The starting design was an antibody Fv directed at Peptidase S24 from Azospirillum.

Target sequence: MQWPLPVIARPCPVIQVEALVSAGFPSPAADYVEGRIDLTEVLVPHPSSTFTLRVVGHSMVRAGIHDGDFAIVDRSLVARHDDVVVAALDGELVCKRLLRRSGRVYLVAESDDPAYRPIEVTDRDSFEIWGVVTATIRMHRR

Starting design: VH: QVQLVQSGAEVKKPGASVKVSCKASGYTFTKSFMHWVRQAPGQGLEWMGYIEPTFNVHKYNEKFKGKATMTSDTSASTAYMELSSLRSDDTAVYYCARQNQLSGSLDYWGQGTTVTVSS VL: DIVMTQSPSTLSASVGDRVTITCKASQSISEGLAWYQQKPGKAPKLLISDADPLQSGVPSRFSGSGSGTEFTLTISSLQPDDFATYFCQQYKPEPETFGQGTKLEIK

The two are predicted to dock like this:
């Protein structure tokens, strides 16, 4: 994990296209320019508590989170079962899924690699749920 | 020892507002979420929402948006809930409760603040 | 919103009895359920989190079980201190919701 960076939230209105992409026929853009969304409102509803991190490694690939993605992390959210979280563990930040099973709490990878073993969460000084991952951004083209 | 001490009972007229305080001690205030729960007379418990005190960011139950305003003062280790435009059906006991970081349950509760709205 | 339905609403029992209180969720909440005890004029007290583990200091006669949509709180041998109202609470999706309560009374 790279160092988390706070988000500078400024309005970012974009046109939301409502065409059926899977249908394979384009429509004139004017037929779809009916709504605008503010990407900042969608991605960053709580700017003061929201950070980005660069994902490093492959532990979350089955969750669709890949090496080099940007994770959007909100530190003001209660972490719940089945959330993807960033946790501070022994002085390091890790990205894992939070699971509650049989009255116990685990941080688990979403990968087929057996080297990523579940980490049981106990009440210990070196552990903290740092924030909840609310979105990831995968860049295809720069 | 974790302790949540709430402000005293309030009697208010319709249309007024009230601000309930919840002073925390025995733990690091910014390392836990503070929830608010109400209980109308003879009724069950109803979740109102929570505040994250580091960033002073709140999440409301939709039922209480516009009615409740949650804030916190980290220097005083105190959470606040203000109820506006009071009506007789806002009469209830209001509790603050600390969230257990590991489980998500509410492991310590304040003693409750009775708010009575009557003409 | 997840509706939490407790049964029974009122339960009459004697000291020494085994009692069971049921809480049903309208959708799966996995194990995201807590049980609380509330005595008149007092704040709720957490008994059980995540459906099963007992909170520190809670007597071992209390036990919780369940997953998904159906959960139980059992008191194996009722004591005088156990007459109270019991609430379940789900905290998987927001808004968090409570059951309507079960009042446990002396027979």
């Amino acid at each position: 994990m790279q160092w988390p960076l706070p988000v500078i939230a400024r309005p970012c209105p974009v046109i939301q296209v409502e065409a059926l992409v899977s249908a394979g026929f384009p429509s004139p853009a004017a037929d779809y320019v009916e709504g605008r969304i503010d990407l900042t409102e969608v991605l960053v509803p709580h700017p003061s508590s929201t950070f980005t991190l660069r994902v490093v490694g492959h532990s979350m690939v089955r969750a669709g989170i890949h090496d080099g993605d940007f994770a959007i992390v909100d530190r003001s959210l209660v972490a719940r079962h089945d959330d993807v979280v960033v946790a501070a563990l022994d002085g390091e930040l890790v990205c894992k899924r939070l699971l509650r099973r049989s009255g116990r709490v685990y941080l688990v990878a979403e990968s087929d690699d057996p080297a990523y073993r579940p980490i049981e969460v106990t009440d210990r000084d070196s552990f903290e749920i740092w924030g909840v991952v609310t979105a990831t951004i995968r860049m295809h083209r720069r | 020892q974790v302790q949540l001490v709430q402000s005293g009972a309030e009697v208010k007229k319709p249309g007024a507002s009230v601000k309930v305080s919840c002073k925390a001690s025995g733990y690091t205030f910014t390392k836990s979420f503070m929830h608010w729960v109400r209980q109308a007379p003879g009724q069950g418990l109803e979740w109102m929402g929570y505040i994250e005190p580091t960033f002073n960011v709140h999440k409301y139950n939709e039922k209480f948006k516009g009615k409740a305003t949650m804030t916190s003062d980290t220097s005083a280790s105190t959470a606040y809930m203000e109820l506006s435009s009071l009506r007789s059906d806002d009469t209830a006991v209001y509790y603050c409760a600390r969230q257990n970081q590991l489980s998500g349950s509410l492991d310590y509760w304040g003693q409750g603040t009775t708010v009575t709205v009557s003409s | 919103d997840i509706v939490m339905t407790q049964s029974p609403s009122t339960l009459s029992a004697s000291v020494g009895d085994r009692v069971t209180i049921t809480c049903k969720a309208s959708q799966s909440i996995s194990e995201g359920l807590a049980w609380y005890q509330q005595k008149p004029g007092k704040a709720p007290k957490l008994l059980i989190s995540d459906a099963d583990p007992l909170q520190s200091g809670v007597p071992s006669r209390f036990s919780g079980s369940g997953s998904g949509t159906e959960f139980t709180l059992t008191i194996s041998s009722l004591q005088p201190d156990d007459f109270a109202t019991y609430f379940c609470q789900q905290y998987k999706p927001e808004p968090e919701t409570f059951g309507q309560g079960t009042k446990l009374e002396i027979k």

Numbering runs sequentially along each chain. Binder residues are marked heavy or light, and all others belong to the target. Every structure and effect on binding here was a computed prediction, not a measurement.

Heavy F33 and heavy Y50 lay against the target's S76–V78 loop, with heavy F55 beside F51 and R75. Light E94 and light E96 formed salt bridges with R80, while heavy L102 and the first two light CDRs met the R100–G103 stretch.

## Light G32Q

Light G32, in CDR-L1, had no stable contact with the target. With glutamine there, the predicted grip was far tighter than before, and the replacement was kept. The new side chain rested against H81 and hydrogen-bonded to the R100 backbone, while light D50 gained contacts with S102 and G103. Glutamine probably filled space that glycine had left empty.

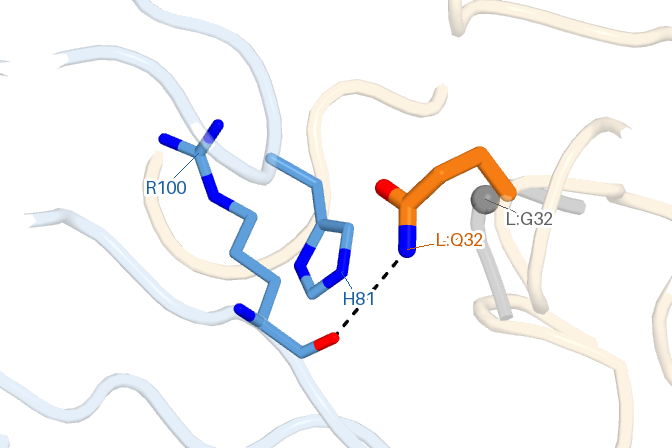
Light G32Q near H81 and R100, with the old side chain gray, the new one orange and target residues blue. Here and below, any dashes link polar atoms that lie close in one sampled model; some don't hold up in repeat predictions, and the text doesn't count them.

## Heavy H58A

Heavy H58, in CDR-H2, only grazed H46. Alanine brought a predicted affinity gain over the best design so far and was carried forward. It made no lasting contact, and heavy L102 lost its packing with V105, so the contacts did not explain the gain.

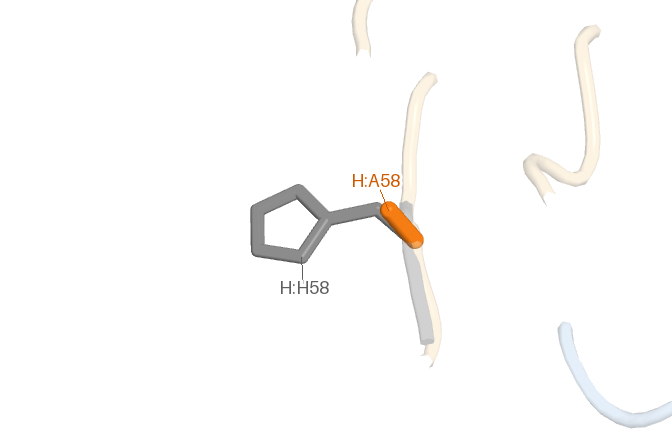
Heavy H58A, with no target residue near enough to draw.

## Heavy K31T

Heavy K31, in CDR-H1, brushed E128. With threonine, the modelled grip loosened, and lysine stayed. Threonine made no steady contact, and heavy Y50 lost L77, although light E31 picked up R101. Lysine may have offered a weak attraction to the acidic E128.

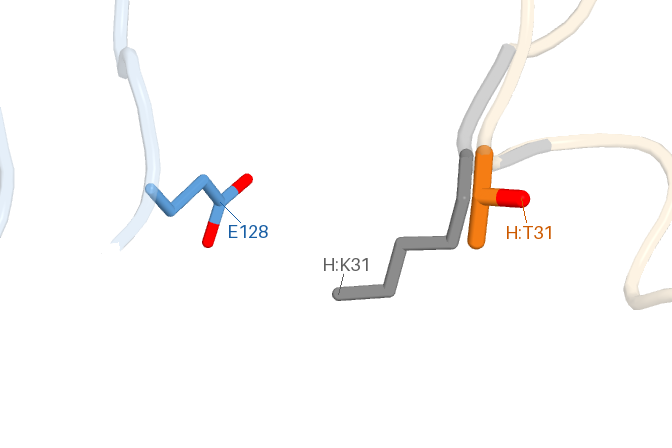
Heavy K31T beside target E128.

## Light K92R

Light K92, in CDR-L3, formed a salt bridge with D82. Following replacement by arginine, predicted binding was essentially unchanged, so lysine remained. Arginine held the bridge and also leaned on H81, suggesting that either positive side chain could serve.

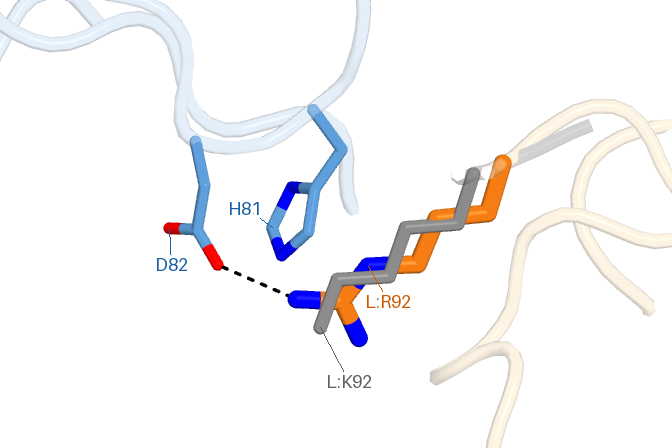
Light K92R with target H81 and D82.

## Light Y91D

Light Y91, in CDR-L3, hydrogen-bonded to R80 through its backbone. The aspartate mutant's computed grip was about as tight as before, and it was not adopted. The bond persisted, as might be expected of a main-chain contact.

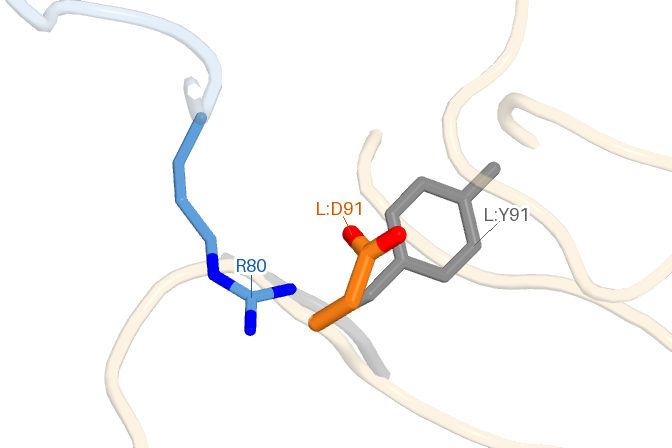
Light Y91D next to target R80.

## Light Q32T

Light Q32 lay against H81 in the best design so far. Threonine gave roughly equal predicted affinity, and glutamine was retained. Threonine also reached H81, so this packing may have mattered more than the hydrogen bond seen earlier.

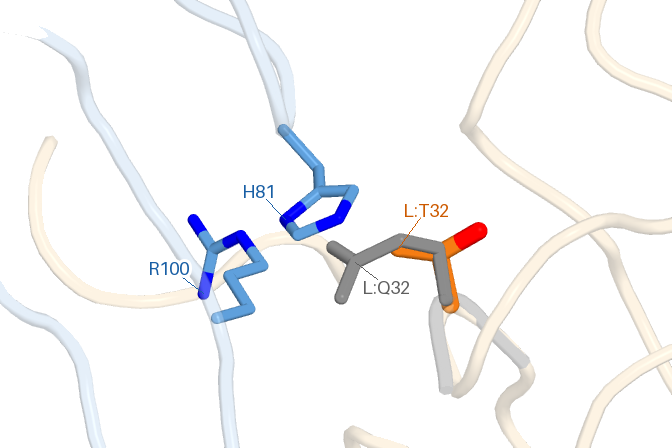
Light Q32T with target H81 and R100.

## Light E96Y

Light E96, in CDR-L3, lay along R80 and paired with its charge. With tyrosine, the predicted grip loosened sharply, and the mutant was dropped. The ring merely skimmed V78 and R80. The salt bridge disappeared, as did light Y91's bond to R80, light E94's packing there and heavy Y50's contact with L77, though heavy L102 regained V105. Removing the charge probably unsettled the whole cluster around R80.

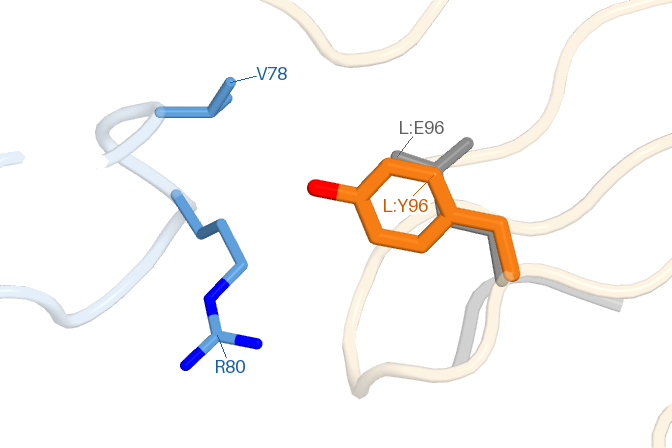
Light E96Y near target V78 and R80.

## Heavy L102I

Heavy L102, in CDR-H3, used its backbone to hydrogen-bond to R100. Following replacement by isoleucine, the complex showed much the same modelled binding, and leucine stayed. Isoleucine kept the bond and touched V105, so the change in branching seemed to matter little.

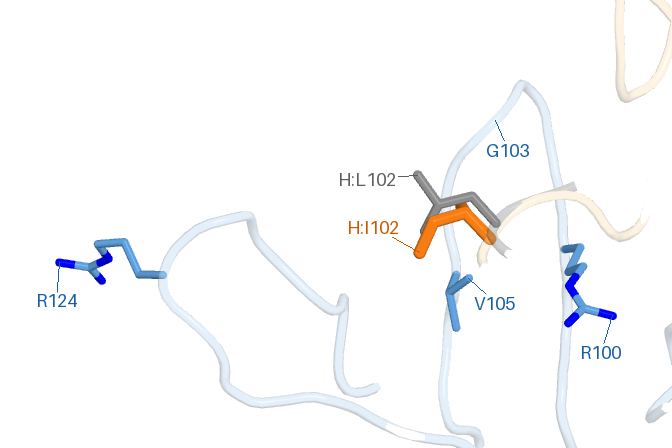
Heavy L102I among target R100, G103, V105 and R124.

## Light P53Y

Light P53, in CDR-L2, sat against S102. The tyrosine mutant's predicted grip was tighter, making it the best design so far. Tyrosine covered both S102 and G103, light D52 gained packing and a hydrogen bond with S102, and heavy L102 recovered V105. Light E31 lost its bond to the S102 backbone, and light D50 its packing against G103. The larger ring, or release from proline's rigidity, may have fitted the two loops together better.

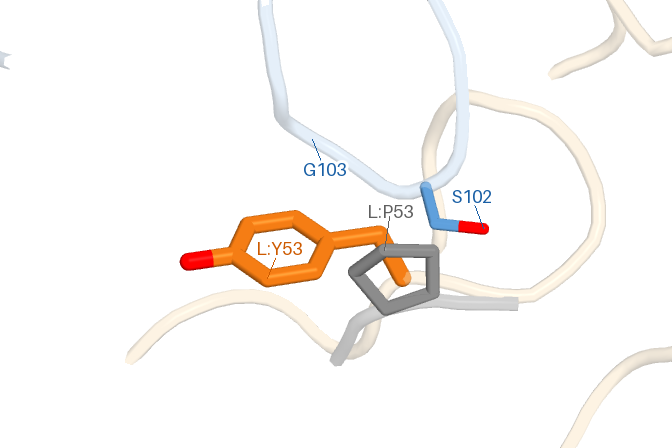
Light P53Y beside target S102 and G103.

## Heavy F55Y

Heavy F55, in CDR-H2, nestled against S49, F51 and R75. Tyrosine left predicted affinity about level and was not kept. It preserved those contacts, reached S48 and hydrogen-bonded to R75, which suggested that the shared ring did most of the work.

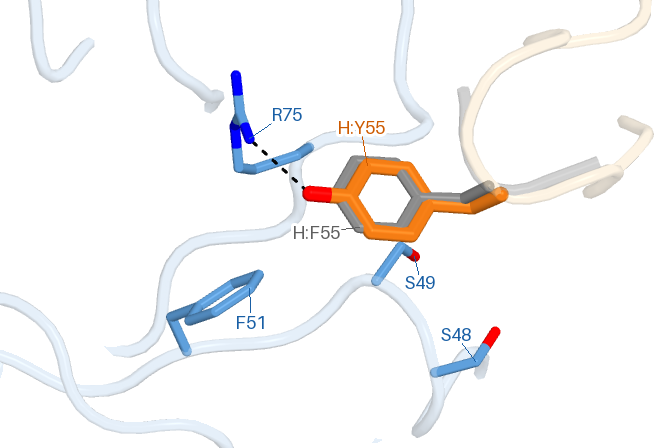
Heavy F55Y with target S48, S49, F51 and R75.

## Light Q32Y

Light Q32 now touched H81 and hydrogen-bonded to the R100 backbone. With tyrosine, the computed grip loosened greatly, and glutamine stayed. The mutant could not be placed reliably on the target, leaving no contacts to interpret. The ring may have been too bulky for a space that accepted glutamine and threonine.

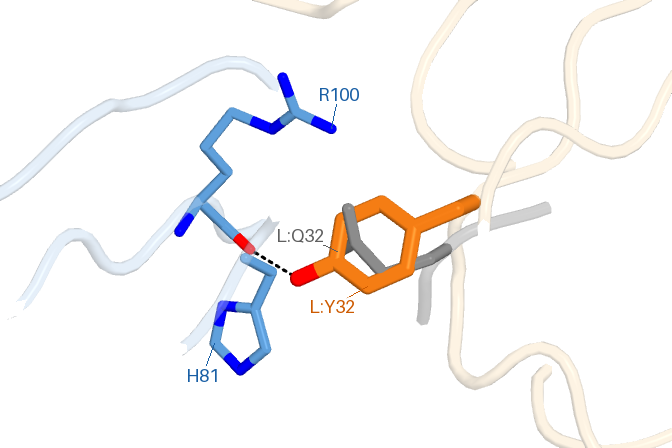
Light Q32Y near target H81 and R100.

## Light E96D

Light E96 had both packing and a salt bridge with R80. After shortening to aspartate, the complex showed about the same predicted binding, and glutamate was retained. The bridge survived without the packing, pointing to charge as the important feature.

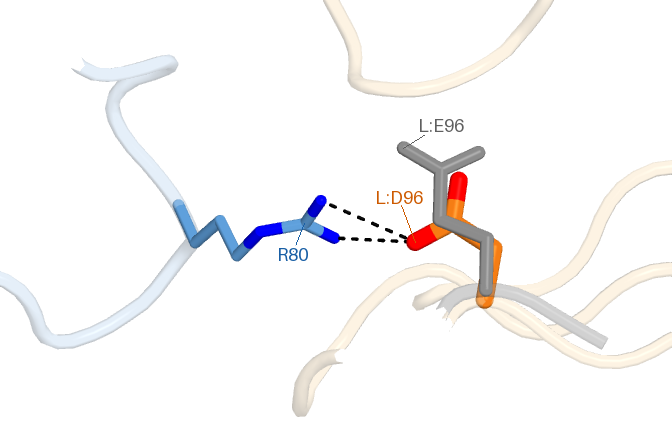
Light E96D beside target R80.

## Heavy L102M

Heavy L102 made its backbone bond to R100 and rested on V105. The methionine mutant's expected grip was hardly tighter or looser, so it was set aside. Methionine kept both contacts and added D123. As with isoleucine, another hydrophobic side chain appeared sufficient.

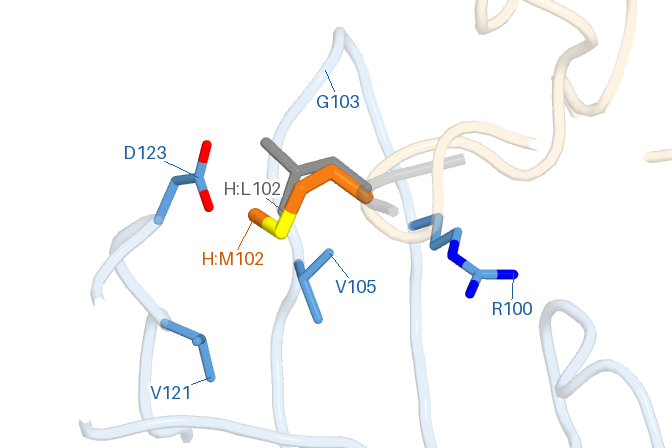
Heavy L102M among target R100, G103, V105, V121 and D123.

## Light D52K

Light D52, in CDR-L2, touched S102 and hydrogen-bonded to it. Lysine brought a predicted affinity loss and was rejected. It scarcely met S102, although light E31 and light D50 recovered their earlier contacts with this loop. The short aspartate was probably better placed to bond with the serine.

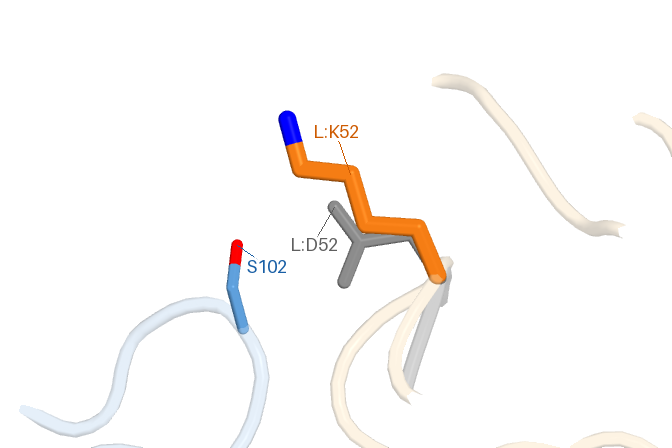
Light D52K next to target S102.

## Heavy F55W

Heavy F55 still lay against S49, F51 and R75. With tryptophan, the modelled grip neither tightened nor loosened appreciably, and phenylalanine remained. The larger ring also reached S48 and S76, but one ring apparently covered the useful surface already.

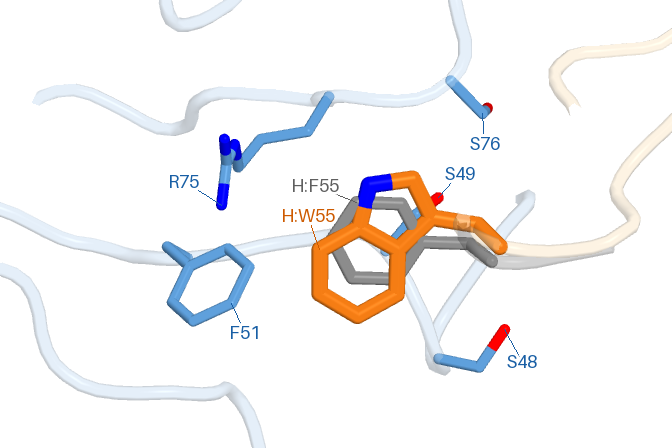
Heavy F55W with target S48, S49, F51, R75 and S76.

## Heavy F55R

Arginine replaced the heavy F55 ring that touched S49, F51 and R75. Following this change, predicted binding was severely impaired, and the mutant was discarded. No trustworthy arrangement of the complex emerged. Losing aromatic packing and bringing a positive charge near R75 were plausible causes.

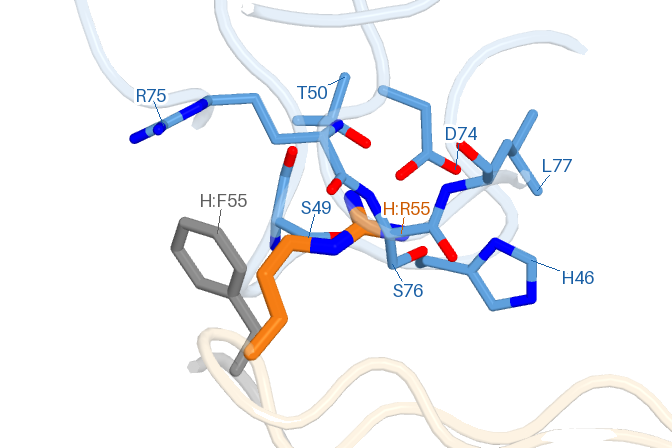
Heavy F55R laid onto the earlier design's pose, near target H46, S49, T50 and D74–L77.

## Light E96Y alongside light Y53

Light E96, still packed against R80 and bridged to it, was replaced by tyrosine again, now with light Y53 present. The predicted grip was looser than that of the best design so far, and glutamate stayed. Tyrosine lay against R80 without a salt bridge. Light Y91's bond to R80, light E94's packing there and light K92's bridge to D82 were also lost. Packing apparently could not substitute for charge.

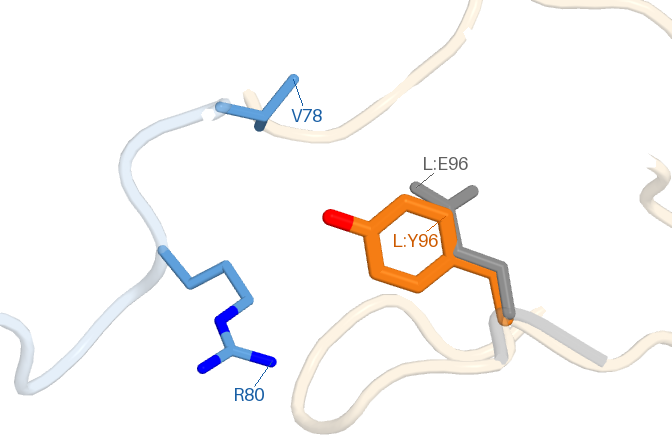
Light E96Y with target V78 and R80.

## What the target wanted

The best design overall combined light G32Q/P53Y with heavy H58A. It was predicted to bind far better than the start, with a confidently modelled interface.

Final design: VH: QVQLVQSGAEVKKPGASVKVSCKASGYTFTKSFMHWVRQAPGQGLEWMGYIEPTFNVAKYNEKFKGKATMTSDTSASTAYMELSSLRSDDTAVYYCARQNQLSGSLDYWGQGTTVTVSS VL: DIVMTQSPSTLSASVGDRVTITCKASQSISEQLAWYQQKPGKAPKLLISDADYLQSGVPSRFSGSGSGTEFTLTISSLQPDDFATYFCQQYKPEPETFGQGTKLEIK

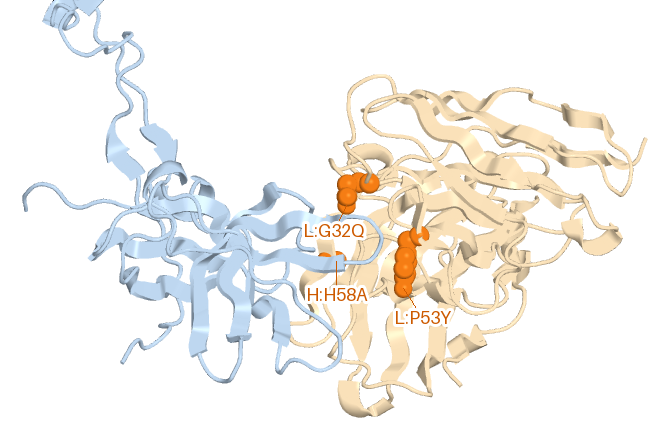
The whole final complex, with the target pale blue, the binder pale orange and side chains that differ from the start as orange spheres.

On the light chain, the predictions favored acidic partners for R80: glutamate or aspartate at light 96, alongside light E94. They also favored a modest polar side chain at light 32 against H81, and tyrosine at light 53 with aspartate at light 52 along the S102–G103 loop. Lysine and arginine served equally at light 92, opposite D82.

On the heavy chain, they favored an aromatic ring at heavy 55 against F51 and R75, and alanine over histidine at heavy 58. Heavy F33 and heavy Y50 covered the S76–V78 loop but were never varied. Heavy 102 and light 91, which bonded through their backbones, tolerated the replacements tried.

The predictions argued against tyrosine at light 96, glycine or tyrosine at light 32, arginine at heavy 55, lysine at light 52 and threonine at heavy 31. Extra contacts at positions that already fitted generally left predicted binding unchanged.